The target is an acylglycerol kinase family protein from Parageobacillus toebii.

Target sequence: MKLYFIVNPAAKNGRCKKVWKRLEKVLRQKHISYEVFFTEKQGDGKRIARQIIESTSETAAIIAIGGNGTVHEIANGVFPFKHGIVGNIPAGTGNDFSRGIRIPNHPRK

Starting nanobody, numbered sequentially along the chain: QVQLVESGGGLVQAEGSLRLSCLVSGDVLFTSLLGWYRQAPGKQREFVARIILETITEYADSVRGRFTISKDNSKKTLYLQMGSLQPEDTAVYYCRLQYDDSYWGQGTQVTVSS

All structures and binding outcomes here are computed predictions, and none has been measured.

## Variant 1: CDR3 positions 100 and 102

With D100E + S102Y, the modelled interface deteriorates. In the starting design, binder Asp100 forms a salt bridge with target Lys21 and rests against target Phe38, while binder Ser102 only grazes target Glu40. The edits lengthen the acid and add a bulky ring, and either could crowd the loop. The variant has no reliable pose to show which is responsible.

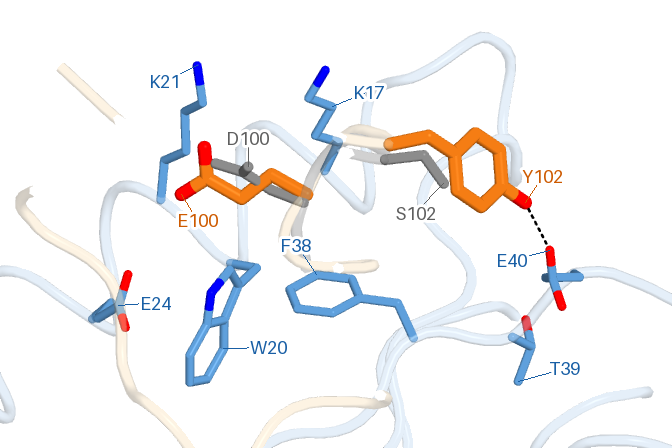
D100E + S102Y near target Lys17, Lys21, Phe38 and Glu40, with old side chains in gray, new ones in orange and target residues in blue. Each close-up shows one of several predicted models, with close polar atoms joined by dashes; the text goes by what most predictions agree on, which may be fewer bonds.

## Variant 2: CDR1 position 32

S32V brings a large predicted loss. Binder Ser32 lies at the target's strand, just brushing Phe37. A hydrophobic valine might seem a good partner for that ring, but the complex can no longer be modelled with confidence. The light contact may mean that serine fits a narrow space with no room for a branched side chain.

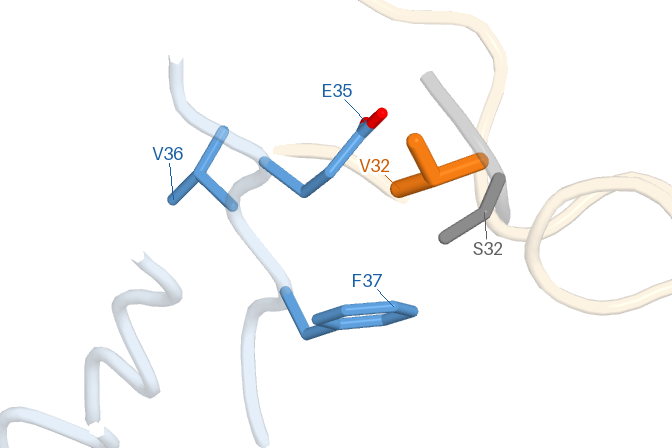
S32V beside target Glu35, Val36 and Phe37.

## Variant 3: CDR3 position 101

D101E leaves predicted affinity essentially unchanged. Binder Asp101 pairs with Lys17 on a target helix, and glutamate keeps that salt bridge, probably because the flexible lysine can accommodate a longer acid. Binder Leu53 also picks up contact with target Ile52, to no evident benefit. The edit is not kept.

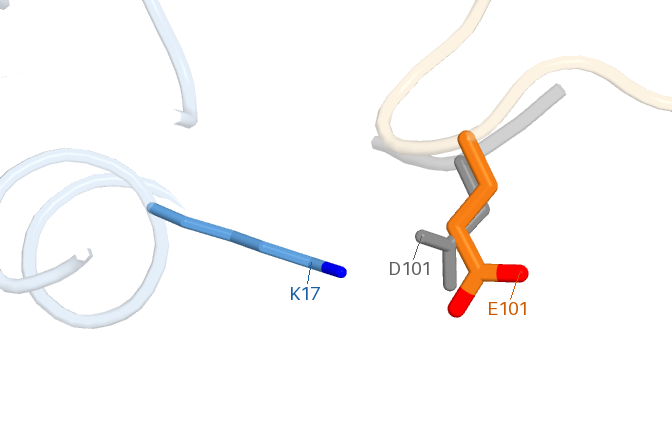
D101E with target Lys17.

## Variant 4: CDR3 position 98

Q98F comes out behind in the prediction. Binder Gln98 hydrogen-bonds to the backbone of target Phe38 and lies against target Glu40. Phenylalanine cannot make that bond, and its rigid ring may be hard to fit so near the strand. The pose is too uncertain to tell whether the ring finds any packing of its own.

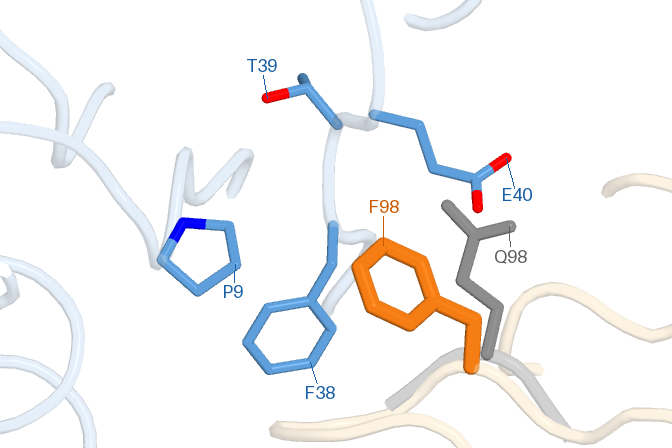
Q98F among target Pro9, Phe38, Thr39 and Glu40.

## Variant 5: CDR2 positions 56 and 58

Predicted affinity decreases with I56S + E58D. Both positions face a target helix: binder Ile56 sits against its Gln51 and Ser55, while binder Glu58 makes a salt bridge with its Arg47 and a hydrogen bond with Gln51. Serine offers less nonpolar surface and aspartate has less reach, so either could loosen the hold on the helix. No dependable pose emerges.

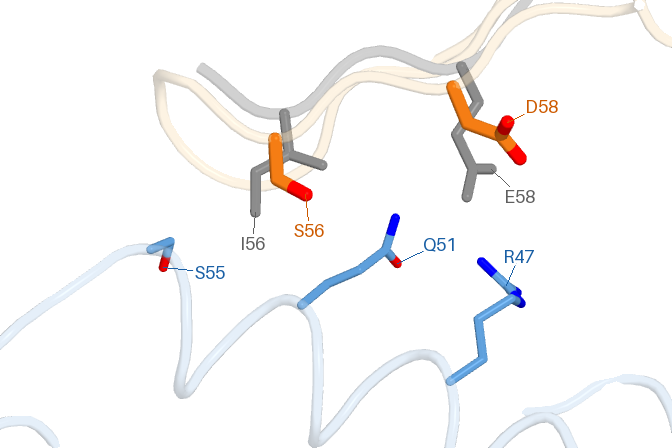
I56S + E58D facing target Arg47, Gln51 and Ser55.

## Variant 6: positions 58 and 101

E58I + D101Y falls far behind the starting design in the prediction. It removes two binder acids, the partners of target Arg47 and Lys17, and the model cannot settle on a pose. Losing salt bridges at two separate parts of the interface is a plausible cause, though the cost cannot be divided between the edits.

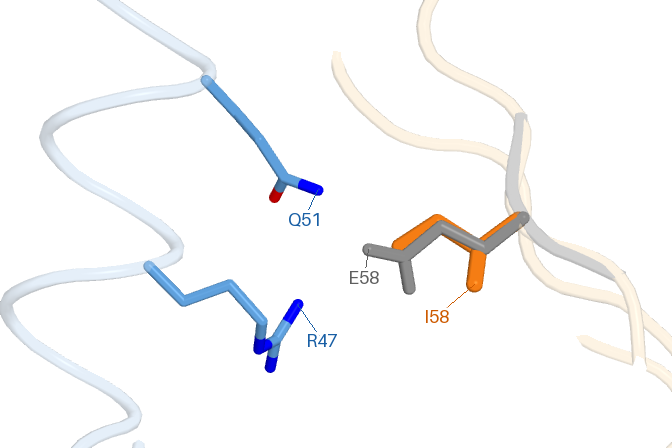
E58I near target Arg47 and Gln51, with the variant laid onto the earlier design's pose.

## Variant 7: positions 50 and 100

The modelled interface improves with R50K + D100A. Binder Arg50 sits close to the like-charged target Arg47 without a compensating salt bridge. Lysine is still near positive charges, target Lys41 and Arg47, but it pairs with target Glu40. In CDR3, Ala100 gives up the salt bridge to target Lys21 and instead nestles against target Lys17, Lys21 and Phe38. A methyl group plausibly suits the ring and the nonpolar stems of those lysines.

Neighbouring contacts rearrange too. Binder Leu33 meets target Glu40, binder Ile52 moves from target Phe37 to Ile48, and binder Leu53 trades target Glu35 for Gln51, while binder Glu58 loses its hydrogen bond to Gln51. Neither edit can be credited alone, and both are carried forward in the best design so far.

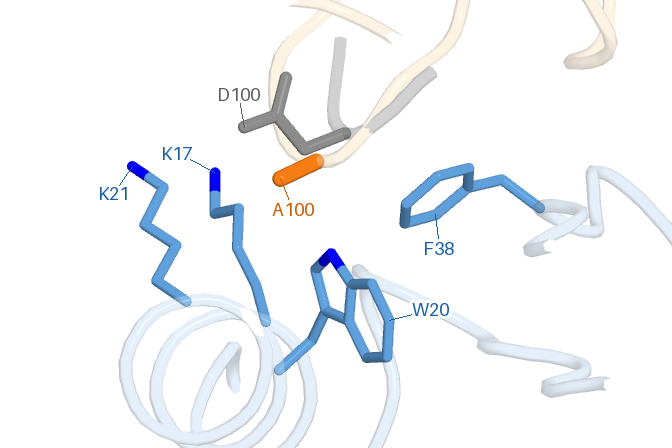
D100A among target Lys17, Trp20, Lys21 and Phe38.

## Variant 8: CDR2 position 53

L53R yields a further predicted gain. Binder Leu53 offers only nonpolar contact, with target Phe37, Ile48 and Gln51. Arginine packs along target Phe37, Gln51 and Ile52, forms a salt bridge with target Glu35, and hydrogen-bonds to target Ser55 and the backbone of Gln51. This site between strand and helix mixes hydrophobic and polar groups, which likely suits a long stem with a charged, hydrogen-bonding tip. Arg53 joins the best design so far.

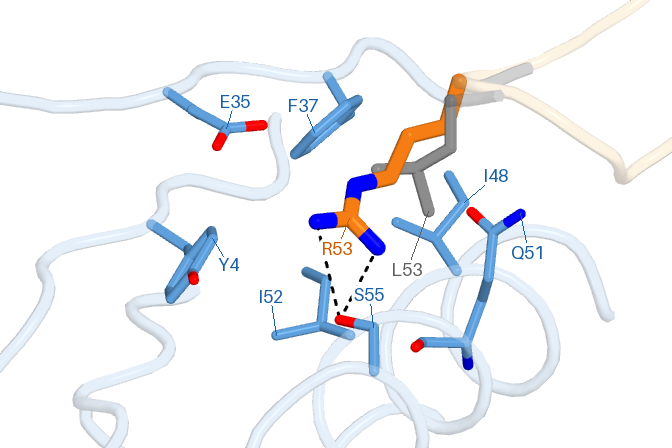
L53R with target Glu35, Phe37, Gln51, Ile52 and Ser55.

## Variant 9: CDR1 position 32

Under S32K, predicted affinity decreases sharply. In the best design so far, binder Ser32 lightly touches target Val36, Phe37 and Phe38. Lysine could in principle reach toward target Glu35, but the variant has no credible pose. Since nonpolar valine and charged lysine both do badly, size is the simplest shared explanation.

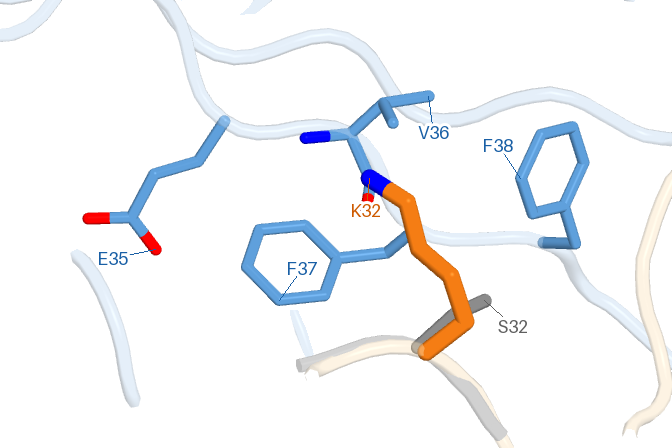
S32K by target Glu35, Val36, Phe37 and Phe38, with the variant laid onto the earlier design's pose.

## Variant 10: positions 32 and 101

The modelled interface deteriorates badly with S32L + D101Q. Leucine puts another larger side chain against the target strand, and glutamine removes the charge of binder Asp101, which by now pairs with both target Lys17 and Lys21. The pose is unresolved. The result fits the earlier losses at position 32, so it says little about D101Q alone.

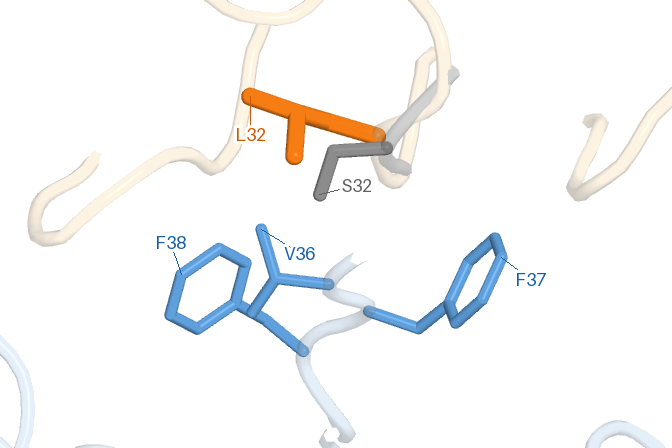
S32L by target Val36, Phe37 and Phe38, with the variant laid onto the earlier design's pose.

## Variant 11: CDR2 positions 53 and 55

R53L + T55G produces a predicted loss. Leucine still lies against target Phe37 and Ile52 but lacks arginine's salt bridge and hydrogen bonds. Binder Thr55 hydrogen-bonds to target Gln51, whereas glycine makes no consistent contact.

Elsewhere, binder Lys50 and Leu33 lose target Glu40, and binder Ile52 loses target Ile48. Binder Leu33 meets target Phe37 instead, and binder Glu58 and Gln98 regain their original hydrogen bonds, apparently without making up the difference. The outcome agrees with arginine's earlier advantage, although glycine may contribute too.

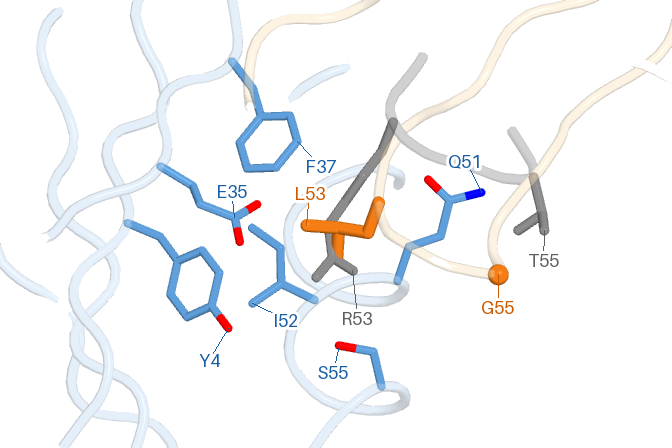
R53L + T55G near target Glu35, Phe37, Gln51, Ile52 and Ser55.

## Variant 12: positions 27 and 99

D27Q + Y99W comes out far behind in the prediction. In CDR1, binder Asp27 forms a salt bridge with target Arg28. In CDR3, binder Tyr99 lies against target Glu24, Val36 and Phe38 and hydrogen-bonds to Glu24. Glutamine removes the charge, while tryptophan drops the hydroxyl and needs more room. Either could matter, and no trustworthy pose is available to separate them.

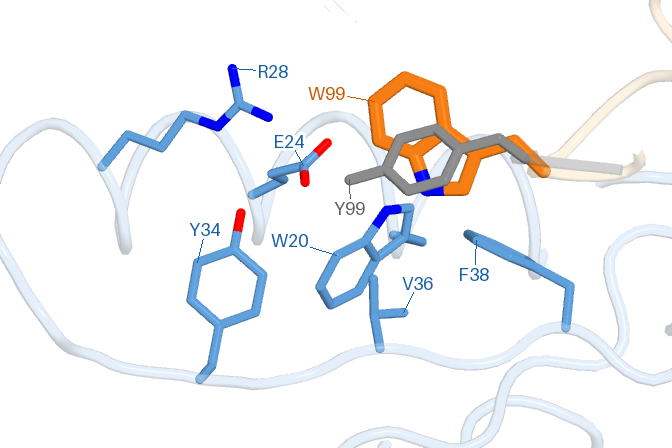
Y99W near target Trp20, Glu24, Val36 and Phe38, with the variant laid onto the earlier design's pose.

## Variant 13: CDR1 position 31

The prediction hardly moves with T31S. Binder Thr31 only skims target Val36 and Phe37. Serine does much the same and also brushes target Glu35, which binder Leu29 now packs against. Threonine's methyl group seems to contribute little in this design, and the edit is not adopted.

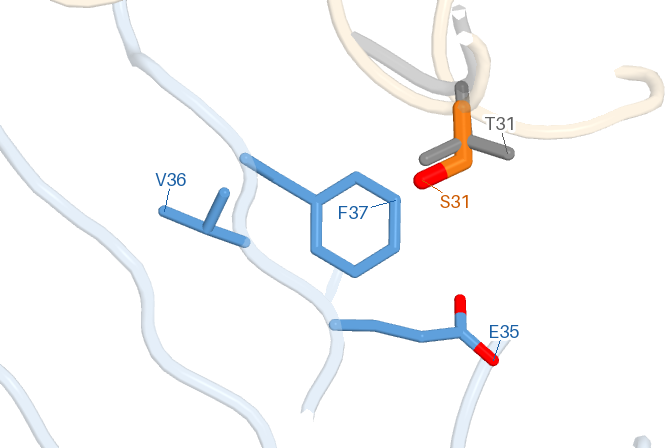
T31S beside target Glu35, Val36 and Phe37.

## Variant 14: CDR2 position 55

T55Q comes out about level with the best design so far in the prediction. The hydrogen bond from binder Thr55 to target Gln51 gives way to a glancing contact. That bond therefore appears dispensable, perhaps because water can satisfy these polar groups equally well. Threonine stays.

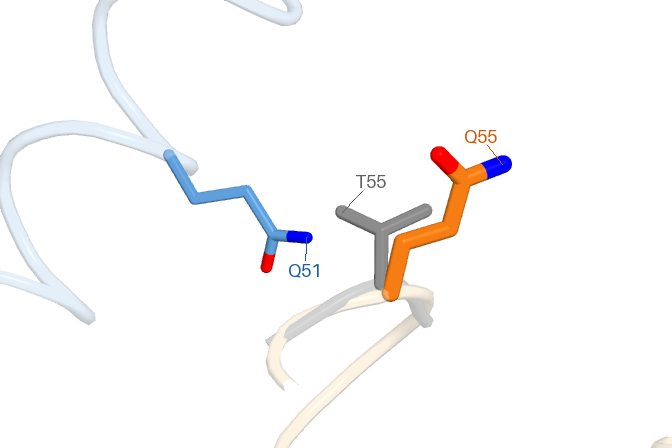
T55Q with target Gln51.

## Variant 15: CDR3 position 98

Predicted affinity increases with Q98L. In the best design so far, binder Gln98 lacks its original backbone hydrogen bond and makes only faint contact with target Pro9 and Phe38. Leucine packs against Phe38, and binder Thr31 settles onto target Phe37.

A poorly engaged polar group thus seems to give way to useful hydrophobic contact. Phenylalanine's earlier loss may reflect its greater bulk, or the fact that it replaced a glutamine that was still hydrogen-bonded. Leu98 is carried forward.

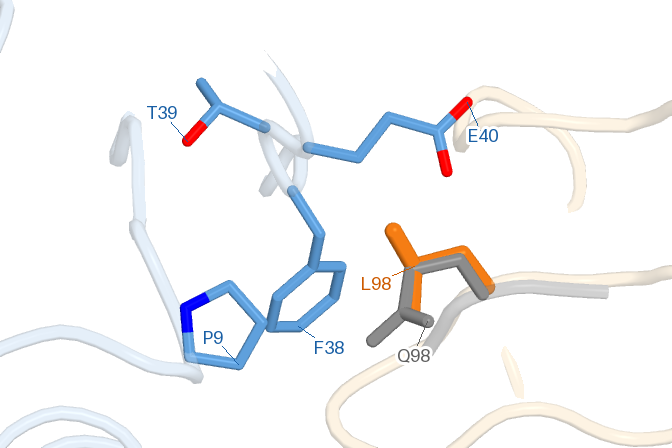
Q98L among target Pro9, Phe38, Thr39 and Glu40.

## Variant 16: CDR2 position 55

T55G on its own causes a large predicted loss. The hydrogen bond to target Gln51 disappears and the binder shifts position. Binder Leu33 leaves target Glu40, binder Arg53 leaves target Ile52, and binder Lys50 moves away from the like-charged target Arg47. Glutamine loses the same bond without penalty, so a likelier explanation is that glycine's flexibility unsettles CDR2.

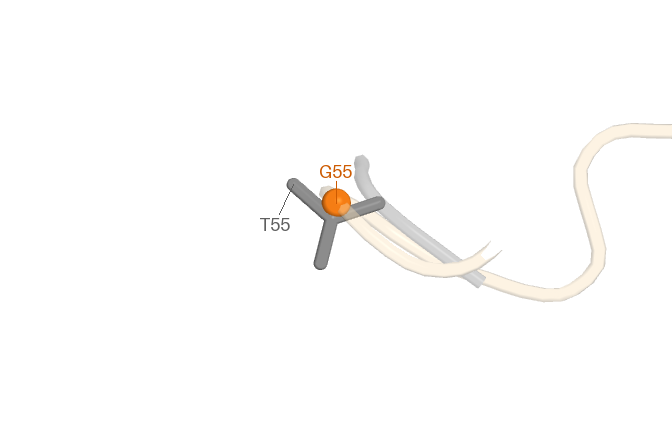
T55G with the old binder laid onto the new pose, where no target residue is close enough to be drawn.

## Variant 17: CDR1 position 32

With Leu98 now in place, S32K again makes the modelled interface deteriorate severely. Binder Ser32 still just touches target Val36, Phe37 and Phe38, and lysine again leaves the binder without a well-defined pose. The apparent size limit persists despite the change in CDR3.

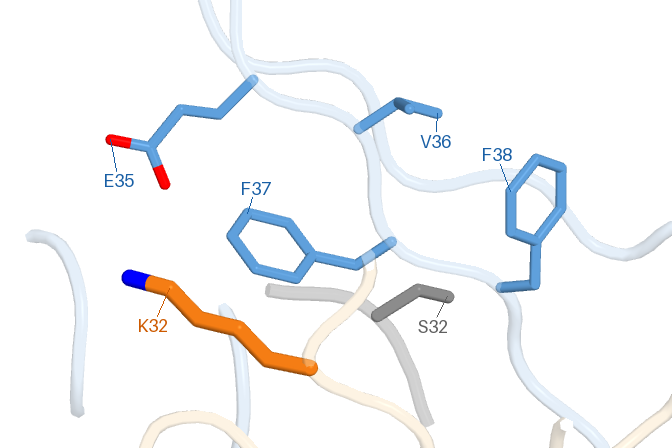
S32K by target Glu35, Val36, Phe37 and Phe38, with the variant laid onto the earlier design's pose.

## The resulting design

The best design overall is variant 15, which carries R50K + L53R + Q98L + D100A. It comes out far ahead of the start in the prediction, and its interface is modelled with moderate confidence.

Final sequence: QVQLVESGGGLVQAEGSLRLSCLVSGDVLFTSLLGWYRQAPGKQREFVAKIIRETITEYADSVRGRFTISKDNSKKTLYLQMGSLQPEDTAVYYCRLLYADSYWGQGTQVTVSS

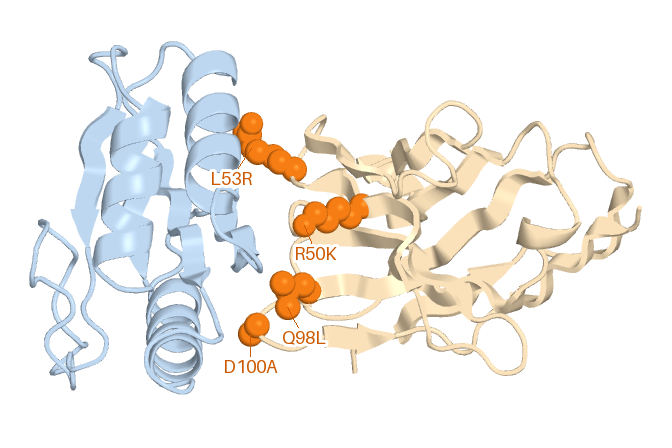
The whole final complex, with the target in pale blue, the binder in pale orange and the side chains that differ from the start as orange spheres.

## What this target wants

The predictions favor close packing on the target strand around Phe37 and Phe38, with complementary charges around it. Binder Leu98, Tyr99 and Ala100 cover target Phe38, and Tyr99 also hydrogen-bonds to target Glu24. The clearest single-edit predicted gains come from a medium-sized aliphatic side chain at binder position 98 and arginine at 53, which combines packing on target Phe37 with a salt bridge to Glu35. Binder Lys50 and Ala100 are supported as a pair, with Lys50 joining binder Arg96 at target Glu40.

The favored designs keep acids opposite the target's basic residues: binder Asp27 at Arg28, Glu58 at Lys41 and Arg47, and Asp101 at Lys17 and Lys21. They also keep binder Ile56 against the helix bearing target Gln51. Evidence for these four positions is weaker, because their losses all come from paired edits. Glutamate at binder position 101, serine at 31 and glutamine at 55 are each tolerated where tried.

The predictions argue most strongly against enlarging binder Ser32 or placing glycine at 55, and they also disfavor phenylalanine at 98 in the starting design. A residue that hardly touches this target may still have no room to grow.